# Building a Minibinder Against a Cupredoxin Domain

The target is a cupredoxin domain-containing protein from Sphingomonadaceae, a family of bacteria. Cupredoxins are small proteins best known for holding copper. The sequence used here may be one domain of a longer protein.

Target sequence: MAWSRAIAHVSVAAVLFAVTGEAAGESVSGRQSRTFTIVIDKMAFGSASPDLRVGDAVVWINRDLFRHTATALDKSFDVDLEPGKSARITLTRPGVIAFVCRYHPGMKGKLQVHERR

The site is built from three loop stretches of the target: D41, K42 and M43; R63, D64, L65 and F66; and R102 through M107. It is mixed ground. D41 and D64 carry negative charge, L65, F66 and M43 are greasy, and H104, P105 and G106 form a further patch, with the positive K108 close by.

The binder is a 73-residue minibinder with a loop at its start and two helices.

Starting design: SFNPNNNGGPISPPMRERIKIYIPIVRRMIRRVKRELREARARGASPEKIRILESKLATNREELRELLEALAQ

The two are predicted to dock like this:
Amino acid sequence: MAWSRAIAHVSVAAVLFAVTGEAAGESVSGRQSRTFTIVIDKMAFGSASPDLRVGDAVVWINRDLFRHTATALDKSFDVDLEPGKSARITLTRPGVIAFVCRYHPGMKGKLQVHERR
Amino acid sequence: SFNPNNNGGPISPPMRERIKIYIPIVRRMIRRVKRELREARARGASPEKIRILESKLATNREELRELLEALAQ
Repeated sequence: MAWSRAIAHVSVAAVLFAVTGEAAGESVSGRQSRTFTIVIDKMAFGSASPDLRVGDAVVWINRDLFRHTATALDKSFDVDLEPGKSARITLTRPGVIAFVCRYHPGMKGKLQVHERR
Repeated sequence: SFNPNNNGGPISPPMRERIKIYIPIVRRMIRRVKRELREARARGASPEKIRILESKLATNREELRELLEALAQ
């Protein structure tokens, strides 16, 4: 009478699977999406917050005398603003995102975007 | 789209001082794009890249002209 004992081993494996539930607190520690502002004036981009995360928004405000763009080199955003205009983007990629104005050489900056938690 | 006075009247003293800040900034931009264009031509950059740089140079020269004309009023 060669009886397979496979049923008893399946029960033990199911118990071990439950141990992985101890990470339940991580979803509660995430922060809400925020909105940050970058002002363009004097042919320069204002400082970017060091606390940007994926899912946050950036509002670009052109307070300058000339038309400007804020154009990501990785193409993740491109806003084109006449004087006095503003635009909102949502950050979709983590990492350092270099950006430029397409009209004014040397007019550039970086966003440091952290992973969404 | 530079428009320091929408009514076409004299530029205010505060706006004149603001415009003066831009002159050296725009002159430096013109020098930079001229260098970039010279370097791009030397390395045989694509015709499209050359046209983009030429367009930037034309834009920046027009901006300087507008600033200087506004100060001459």

Helix 1 supplies most of the contacts. R18 forms a salt bridge with target D41, Y22 reaches D41, K42, M43, D64, L65 and F66, and M29, R32 and V33 cover the far end. Helix 2 adds N60, E63 and L67, while F2 reaches in from the loop. Every structure and every verdict below comes from computation, not from a measurement, so real binding remains unknown.

Each step is compared with the incumbent, the best design so far.

## Step 1: E36->R/L67->F

This step pairs E36->R on helix 1 with L67->F on helix 2. Our model estimated that E36->R/L67->F greatly diminishes binding. In the incumbent, L67 packs against target F66, while E36 only grazes P105. The mutated binder gets no trustworthy pose, so its contacts can't be read. The larger phenylalanine may crowd F66, but the two mutations can't be separated. The starting design remains the incumbent.

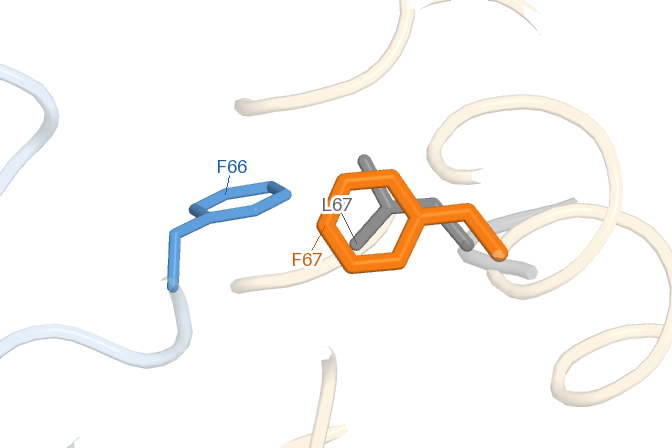
L67->F on the binder, old side chain gray and new one orange, beside target F66 in blue. Only one of the repeated predictions is pictured each time, with dashes for its possible hydrogen bonds; some don't hold up in repeat predictions, and the text doesn't count them.

## Step 2: I11->P/N60->S

I11->P falls in the loop before helix 1, and N60->S on helix 2. Carrying I11->P/N60->S, the binder is predicted to bind about as well as the incumbent. Position 11 has no steady contact with the target either way. The N60 side chain hydrogen-bonds the backbone of target Y103; the shorter S60 gives that up and only brushes P105. M29 picks up M107, which may help offset the loss. The incumbent stays, with N60 in place.

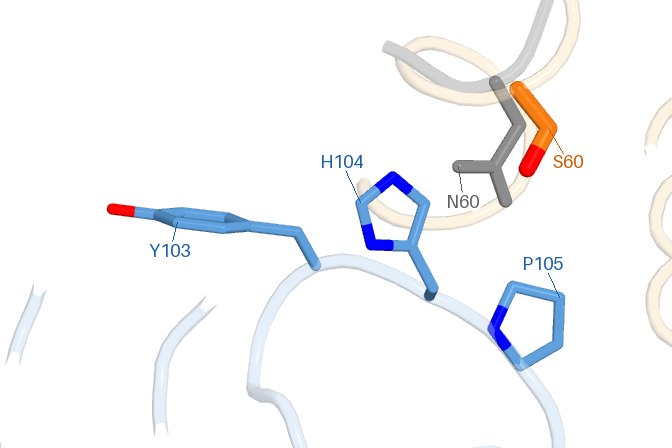
N60->S on the binder, near target Y103, H104 and P105.

## Step 3: S1->N/M29->F/P47->E

Three mutations arrive together: S1->N in the loop, M29->F on helix 1 and P47->E on helix 2. The predicted outcome of S1->N/M29->F/P47->E for engagement of the target is a plain improvement. M29 packs on target M43 and H104; F29 keeps both and adds P105, G106 and M107. A flat aromatic ring probably suits this mixed patch. N1 touches the target only lightly and E47 not at all, so F29 shows the clearest change, though the step doesn't isolate it. All three mutations carry forward in the new incumbent.

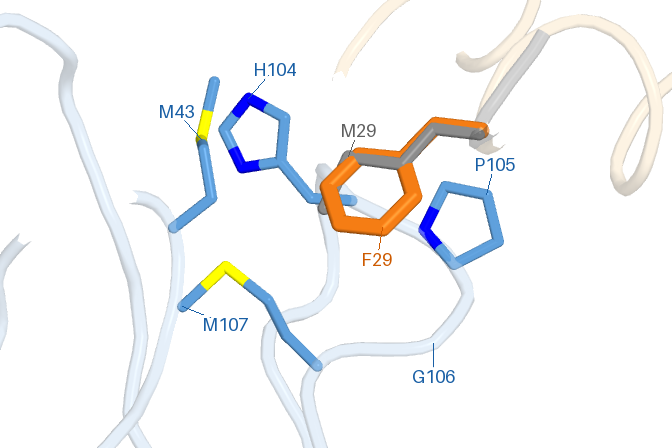
M29->F on the binder, with the old binder laid onto the new pose, near target M43, H104, P105, G106 and M107.

## Step 4: Y22->K/R32->A/N60->A

This step changes Y22->K and R32->A on helix 1, plus N60->A on helix 2. Annotation for the binder: Y22->K/R32->A/N60->A is predicted to make it bind the target far worse. Y22 has the richest set of contacts in the incumbent, hydrogen-bonding D41, D64 and the backbone of K42 while packing across the neighboring residues. Lysine has no ring to pack this way and brings a positive charge near target K42, a likely handicap. No reliable pose emerges, and the three changes can't be ranked. The incumbent is kept.

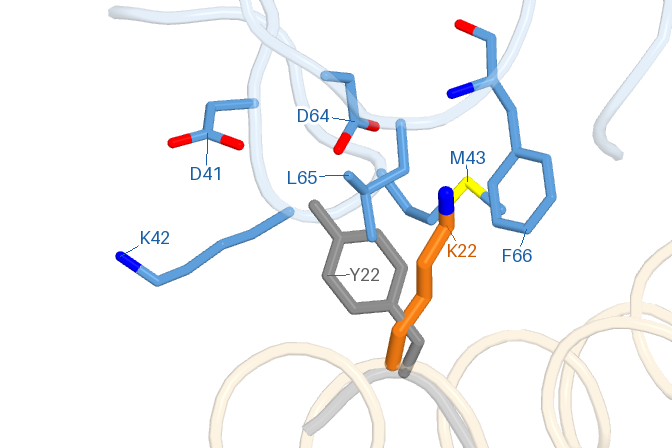
Y22->K on the binder, with the variant laid onto the earlier design's pose, near target D41, K42, M43, D64, L65 and F66.

## Step 5: R18->H/F29->Y

Both mutations, R18->H and F29->Y, sit on helix 1. It is R18->H/F29->Y that is being evaluated, and the resulting binder is predicted to be a much looser binder of the target than the incumbent. R18 loses its salt bridge with D41, its hydrogen bond to the backbone of R63 and its packing on L65; H18 packs on K42 instead. Y29 holds H104 and P105 but drops M43, G106 and M107. Histidine is a weaker partner for an acid than arginine, which may explain part of the fall. The incumbent doesn't change.

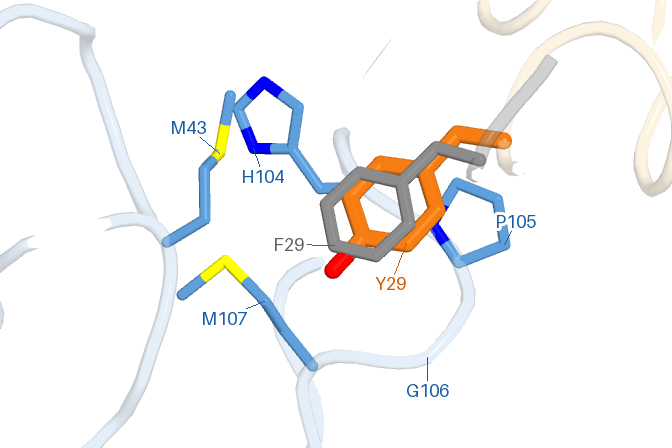
F29->Y on the binder, near target M43, H104, P105, G106 and M107.

## Step 6: N1->F/Y22->W/K56->F

Here N1->F changes the loop, Y22->W helix 1 and K56->F helix 2. Relative to the incumbent, N1->F/Y22->W/K56->F is predicted to make the interaction with the target much weaker. N1 and K56 have only light contacts beforehand, whereas Y22 is central. Tryptophan is aromatic too, but bulkier and without tyrosine's hydroxyl, so it may fit this polar and greasy pocket less well. Without a dependable pose, that stays a guess. The incumbent holds.

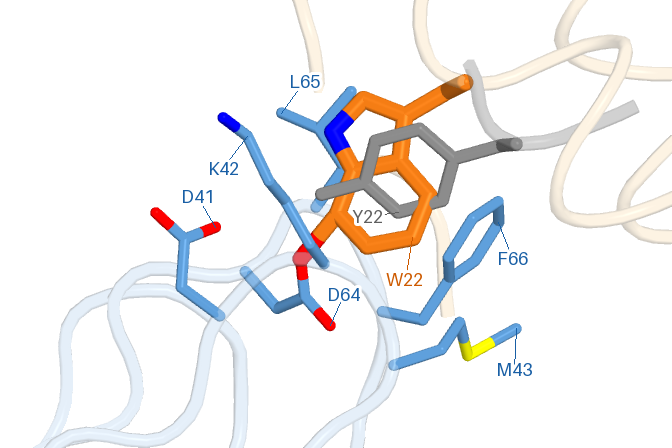
Y22->W on the binder, near target D41, K42, M43, D64, L65 and F66.

## Step 7: N7->Y/F29->H/E36->Q

N7->Y is in the loop; F29->H and E36->Q are on helix 1. Our model estimated that N7->Y/F29->H/E36->Q diminishes binding, though less drastically than the previous step. Position 7 has no steady contact before or after, and position 36 grazes P105 in both forms. H29 keeps M43 and G106 but loses H104, P105 and M107. Histidine is smaller and more polar than phenylalanine, which may account for the thinner coverage. The incumbent remains.

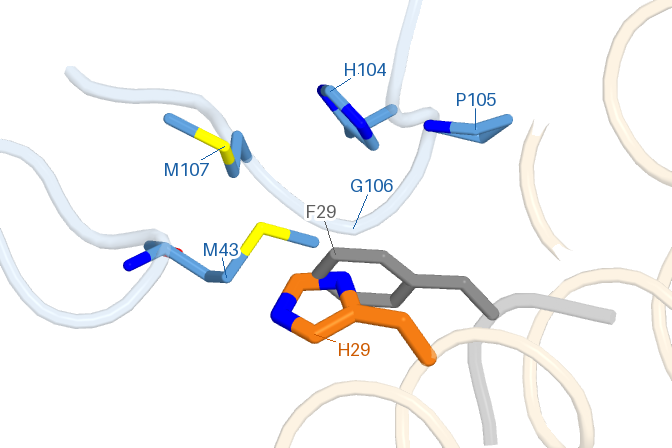
F29->H on the binder, near target M43, H104, P105, G106 and M107.

## Step 8: R32->L/V33->A

Two neighbors on helix 1 change: R32->L and V33->A. Carrying R32->L/V33->A, the binder is predicted to bind better than the incumbent, a plain gain. R32 packs on P105 and G106 but places its positive charge close to target K108. L32 still packs on P105 without that charge, a likely advantage. A33 touches P105 only lightly, where V33 packed on it, and K56 on helix 2 now packs on Y103 and P105. The two mutations share the credit, and both carry forward in the new incumbent.

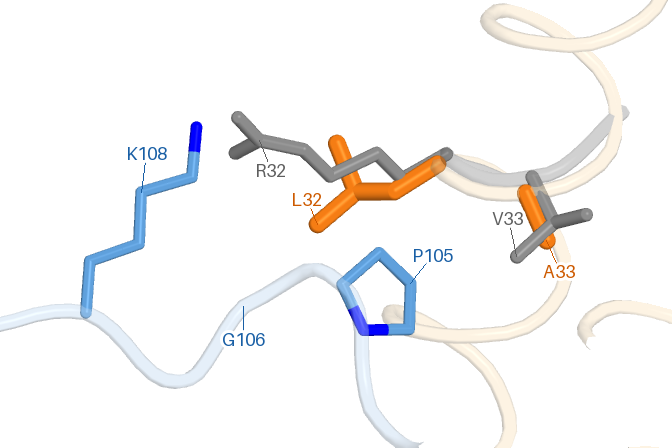
R32->L and V33->A on the binder, near target P105, G106 and K108.

## Step 9: R28->M/F29->L

The changes are R28->M and F29->L, side by side on helix 1. The predicted outcome of R28->M/F29->L for engagement of the target is a large loss. R28 merely grazes G106, and M28 loses even that. L29 keeps only M43 out of the five target residues F29 covers. Leucine is greasy but has no aromatic ring, so it probably covers this patch less fully. Contacts from L32, K56 and N60 disappear as well. The incumbent stands.

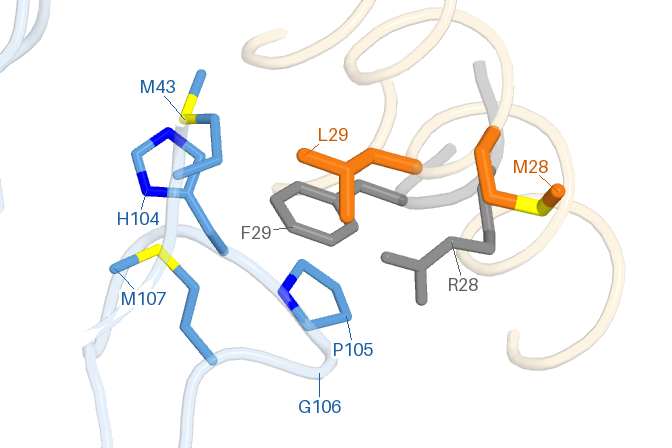
F29->L and R28->M on the binder, near target M43, H104, P105, G106 and M107.

## Step 10: R18->H/F29->P

Helix 1 takes both R18->H and F29->P. Annotation for the binder: R18->H/F29->P is predicted to make it bind the target far worse. The incumbent has R18 paired with D41 and F29 packed across M43 and H104 to M107. Proline is well known for disrupting helices, so P29 may disturb more than its own contacts. No pose is reliable enough to test that, and R18->H could contribute too. The incumbent is unchanged.

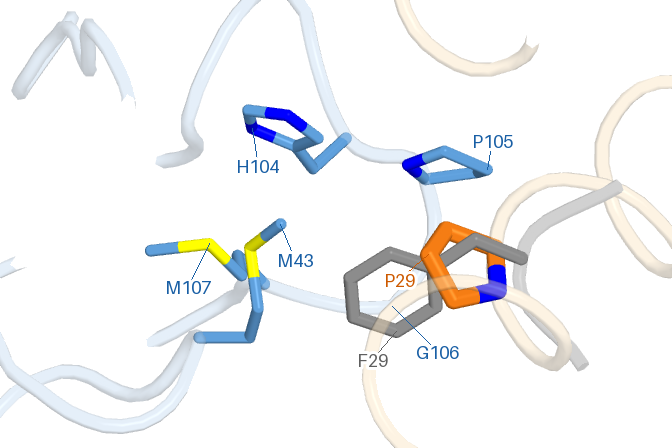
F29->P on the binder, with the variant laid onto the earlier design's pose, near target M43, H104, P105, G106 and M107.

## Step 11: F2->W/Y22->R

F2->W sits in the loop and Y22->R on helix 1. It is F2->W/Y22->R that is being evaluated, and the resulting binder is predicted to be a far looser binder of the target than the incumbent. F2 packs on L65, while Y22 spans D41 to M43 and D64 to F66. Arginine could be drawn to the acids, but it also sets a positive charge near K42 and gives up the aromatic ring. The pose is too uncertain to show which mutation matters more. The incumbent stays.

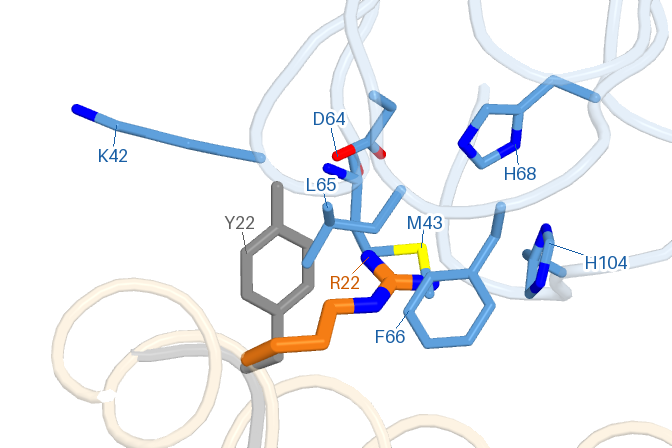
Y22->R on the binder, with the variant laid onto the earlier design's pose, near target K42, M43, D64, L65, F66, H68 and H104.

## Step 12: N3->M/L32->M

This step joins N3->M in the loop to L32->M on helix 1. Relative to the incumbent, N3->M/L32->M is predicted to make the interaction with the target neither notably stronger nor weaker. Position 3 skims L65 in both forms. L32 packs on P105, and M32 does the same while adding G106. Both side chains are nonpolar and uncharged, which plausibly makes them interchangeable here. The incumbent keeps N3 and L32.

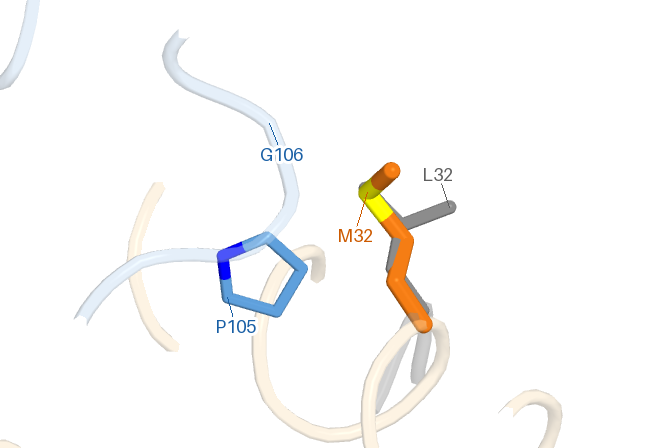
L32->M on the binder, near target P105 and G106.

## Step 13: I25->V/A33->Q

I25->V and A33->Q both lie on helix 1. Our model estimated that I25->V/A33->Q greatly diminishes binding. The direct contacts don't explain this well: V25 still packs on M43, as I25 does, and Q33 packs on P105 where A33 only grazes it. The visible loss is elsewhere, as K56 lets go of Y103 and P105. The bulkier, polar glutamine may disturb that neighborhood, but this is tentative. The incumbent is retained.

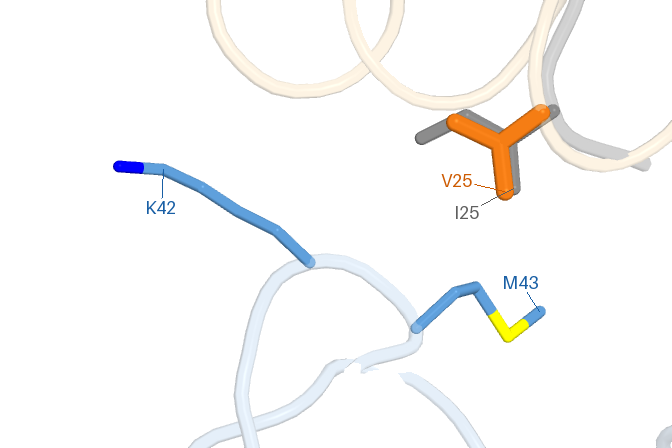
I25->V on the binder, near target K42 and M43.

## Step 14: F2->N/N3->D/E66->D

F2->N and N3->D alter the loop, and E66->D alters helix 2. Carrying F2->N/N3->D/E66->D, the binder is predicted to bind about as well as the incumbent. F2 packs on L65, but N2 only skims it. N3 and E66 have faint contacts to begin with, and D3 and D66 have none that last. The greasy contact from F2 therefore seems to contribute little in this model. The incumbent stays, F2 included.

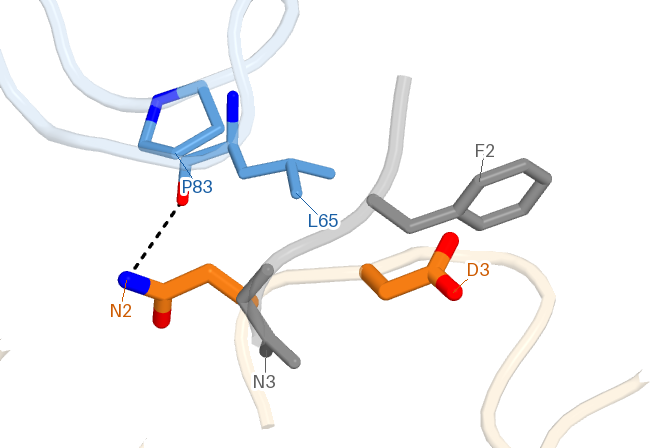
F2->N and N3->D on the binder, with the old binder laid onto the new pose, near target L65 and P83.

## Step 15: Y22->W/E66->V

Y22->W on helix 1 comes with E66->V on helix 2. The predicted outcome of Y22->W/E66->V for engagement of the target is a large loss. This time the pose is readable. W22 still packs on K42, D64, L65 and F66 and hydrogen-bonds D64, but it loses M43, D41 and the backbone of K42. R18 also stops packing on L65. E66 barely meets F66 at the outset, so losing tyrosine's hydroxyl is the likelier cause. The incumbent is kept.

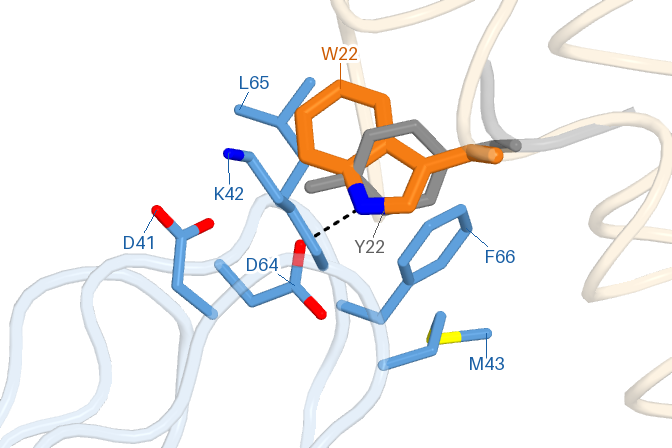
Y22->W on the binder, near target D41, K42, M43, D64, L65 and F66.

## Step 16: N3->M/F29->H/E36->L

The set is N3->M in the loop, with F29->H and E36->L on helix 1. Annotation for the binder: N3->M/F29->H/E36->L is predicted to make it bind the target worse, by a plain margin. H29 again holds only M43 and G106. L36 packs on P105, which E36 merely grazes, yet K56 loses Y103. The smaller, more polar histidine is again a plausible weak point, and the added contact at 36 doesn't make up the difference. The incumbent carries on.

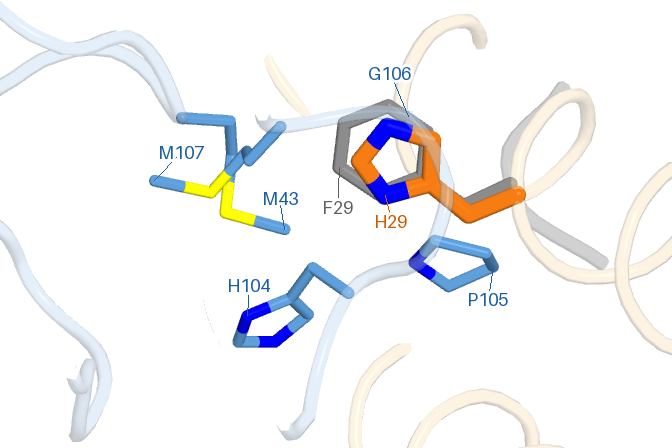
F29->H on the binder, near target M43, H104, P105, G106 and M107.

## Step 17: F29->L/L32->D/K56->V

Helix 1 receives F29->L and L32->D, and helix 2 receives K56->V. It is F29->L/L32->D/K56->V that is being evaluated, and the resulting binder is predicted to be a much looser binder of the target than the incumbent. L29 keeps only M43, D32 has no steady contact, and V56 keeps P105 but not Y103. N60 also loses the backbone of Y103. A charged aspartate is a poor match for greasy packing on P105, even with K108 nearby. The incumbent remains.

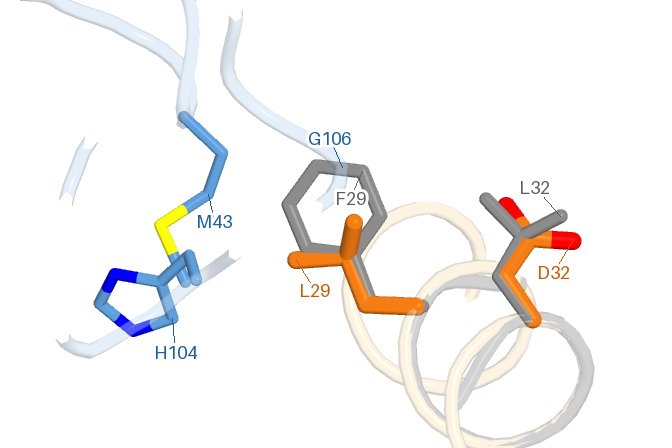
F29->L and L32->D on the binder, with the old binder laid onto the new pose, near target M43, H104 and G106.

## Step 18: R18->K/F29->N/N60->L

R18->K and F29->N are on helix 1, and N60->L is on helix 2. Relative to the incumbent, R18->K/F29->N/N60->L is predicted to make the interaction with the target much weaker. K18 packs on L65 but loses the salt bridge with D41. N29 packs on H104 and P105 and hydrogen-bonds the backbone of G106, yet misses M43 and M107. L60 has only glancing contacts in place of N60's hydrogen bond. Small, polar asparagine probably can't replace phenylalanine's broad packing. The incumbent stays.

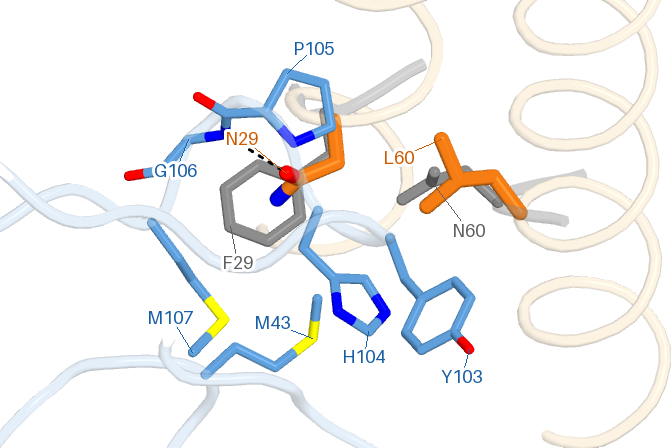
F29->N and N60->L on the binder, near target M43, Y103, H104, P105, G106 and M107.

## The final design

The overall best is the design from step 8, which carries S1->N, M29->F, R32->L, V33->A and P47->E. It is predicted to bind far better than the starting design.

Final design: NFNPNNNGGPISPPMRERIKIYIPIVRRFIRLAKRELREARARGASEEKIRILESKLATNREELRELLEALAQ

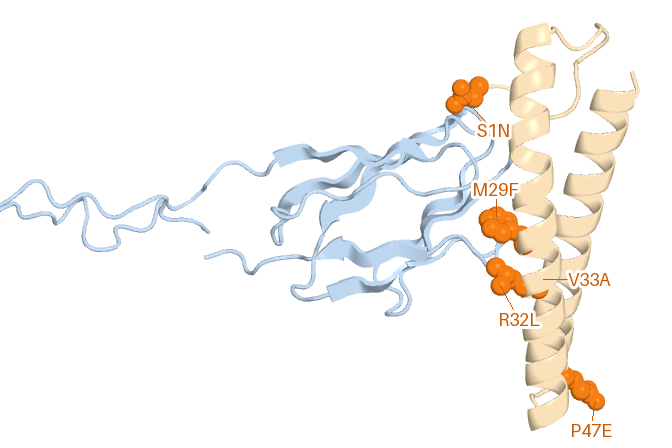
The whole final complex, target pale blue and binder pale orange, with the side chains that differ from the start as orange spheres.

## What this target wants from a binder

The predictions favor a phenylalanine at binder position 29, packed across target M43 and H104 to M107. Tyrosine, histidine, leucine, proline and asparagine all appear there in weaker designs, though always with other mutations. Tyrosine is favored at position 22, where it combines an aromatic face with hydrogen bonds to D41, D64 and the backbone of K42. Lysine, arginine and tryptophan all coincide with large predicted losses, again never alone.

At position 32, the predictions favor an uncharged, greasy side chain against P105. Leucine and methionine look equivalent, while arginine sits close to K108 and aspartate loses the contact. Arginine at 18 makes sense opposite D41, but its replacements always came alongside changes at 29, so its own weight is unresolved. A lysine at 56 accompanies the better packing on Y103 and P105, and neither phenylalanine nor valine there came with a gain.

Other positions look more forgiving. N60->S and F2->N both sit in designs predicted to hold steady, so neither the N60 hydrogen bond nor the F2 packing is shown to be essential. What the predictions advise against is polar or undersized side chains at 29, charge at 32, and trading away the tyrosine at 22.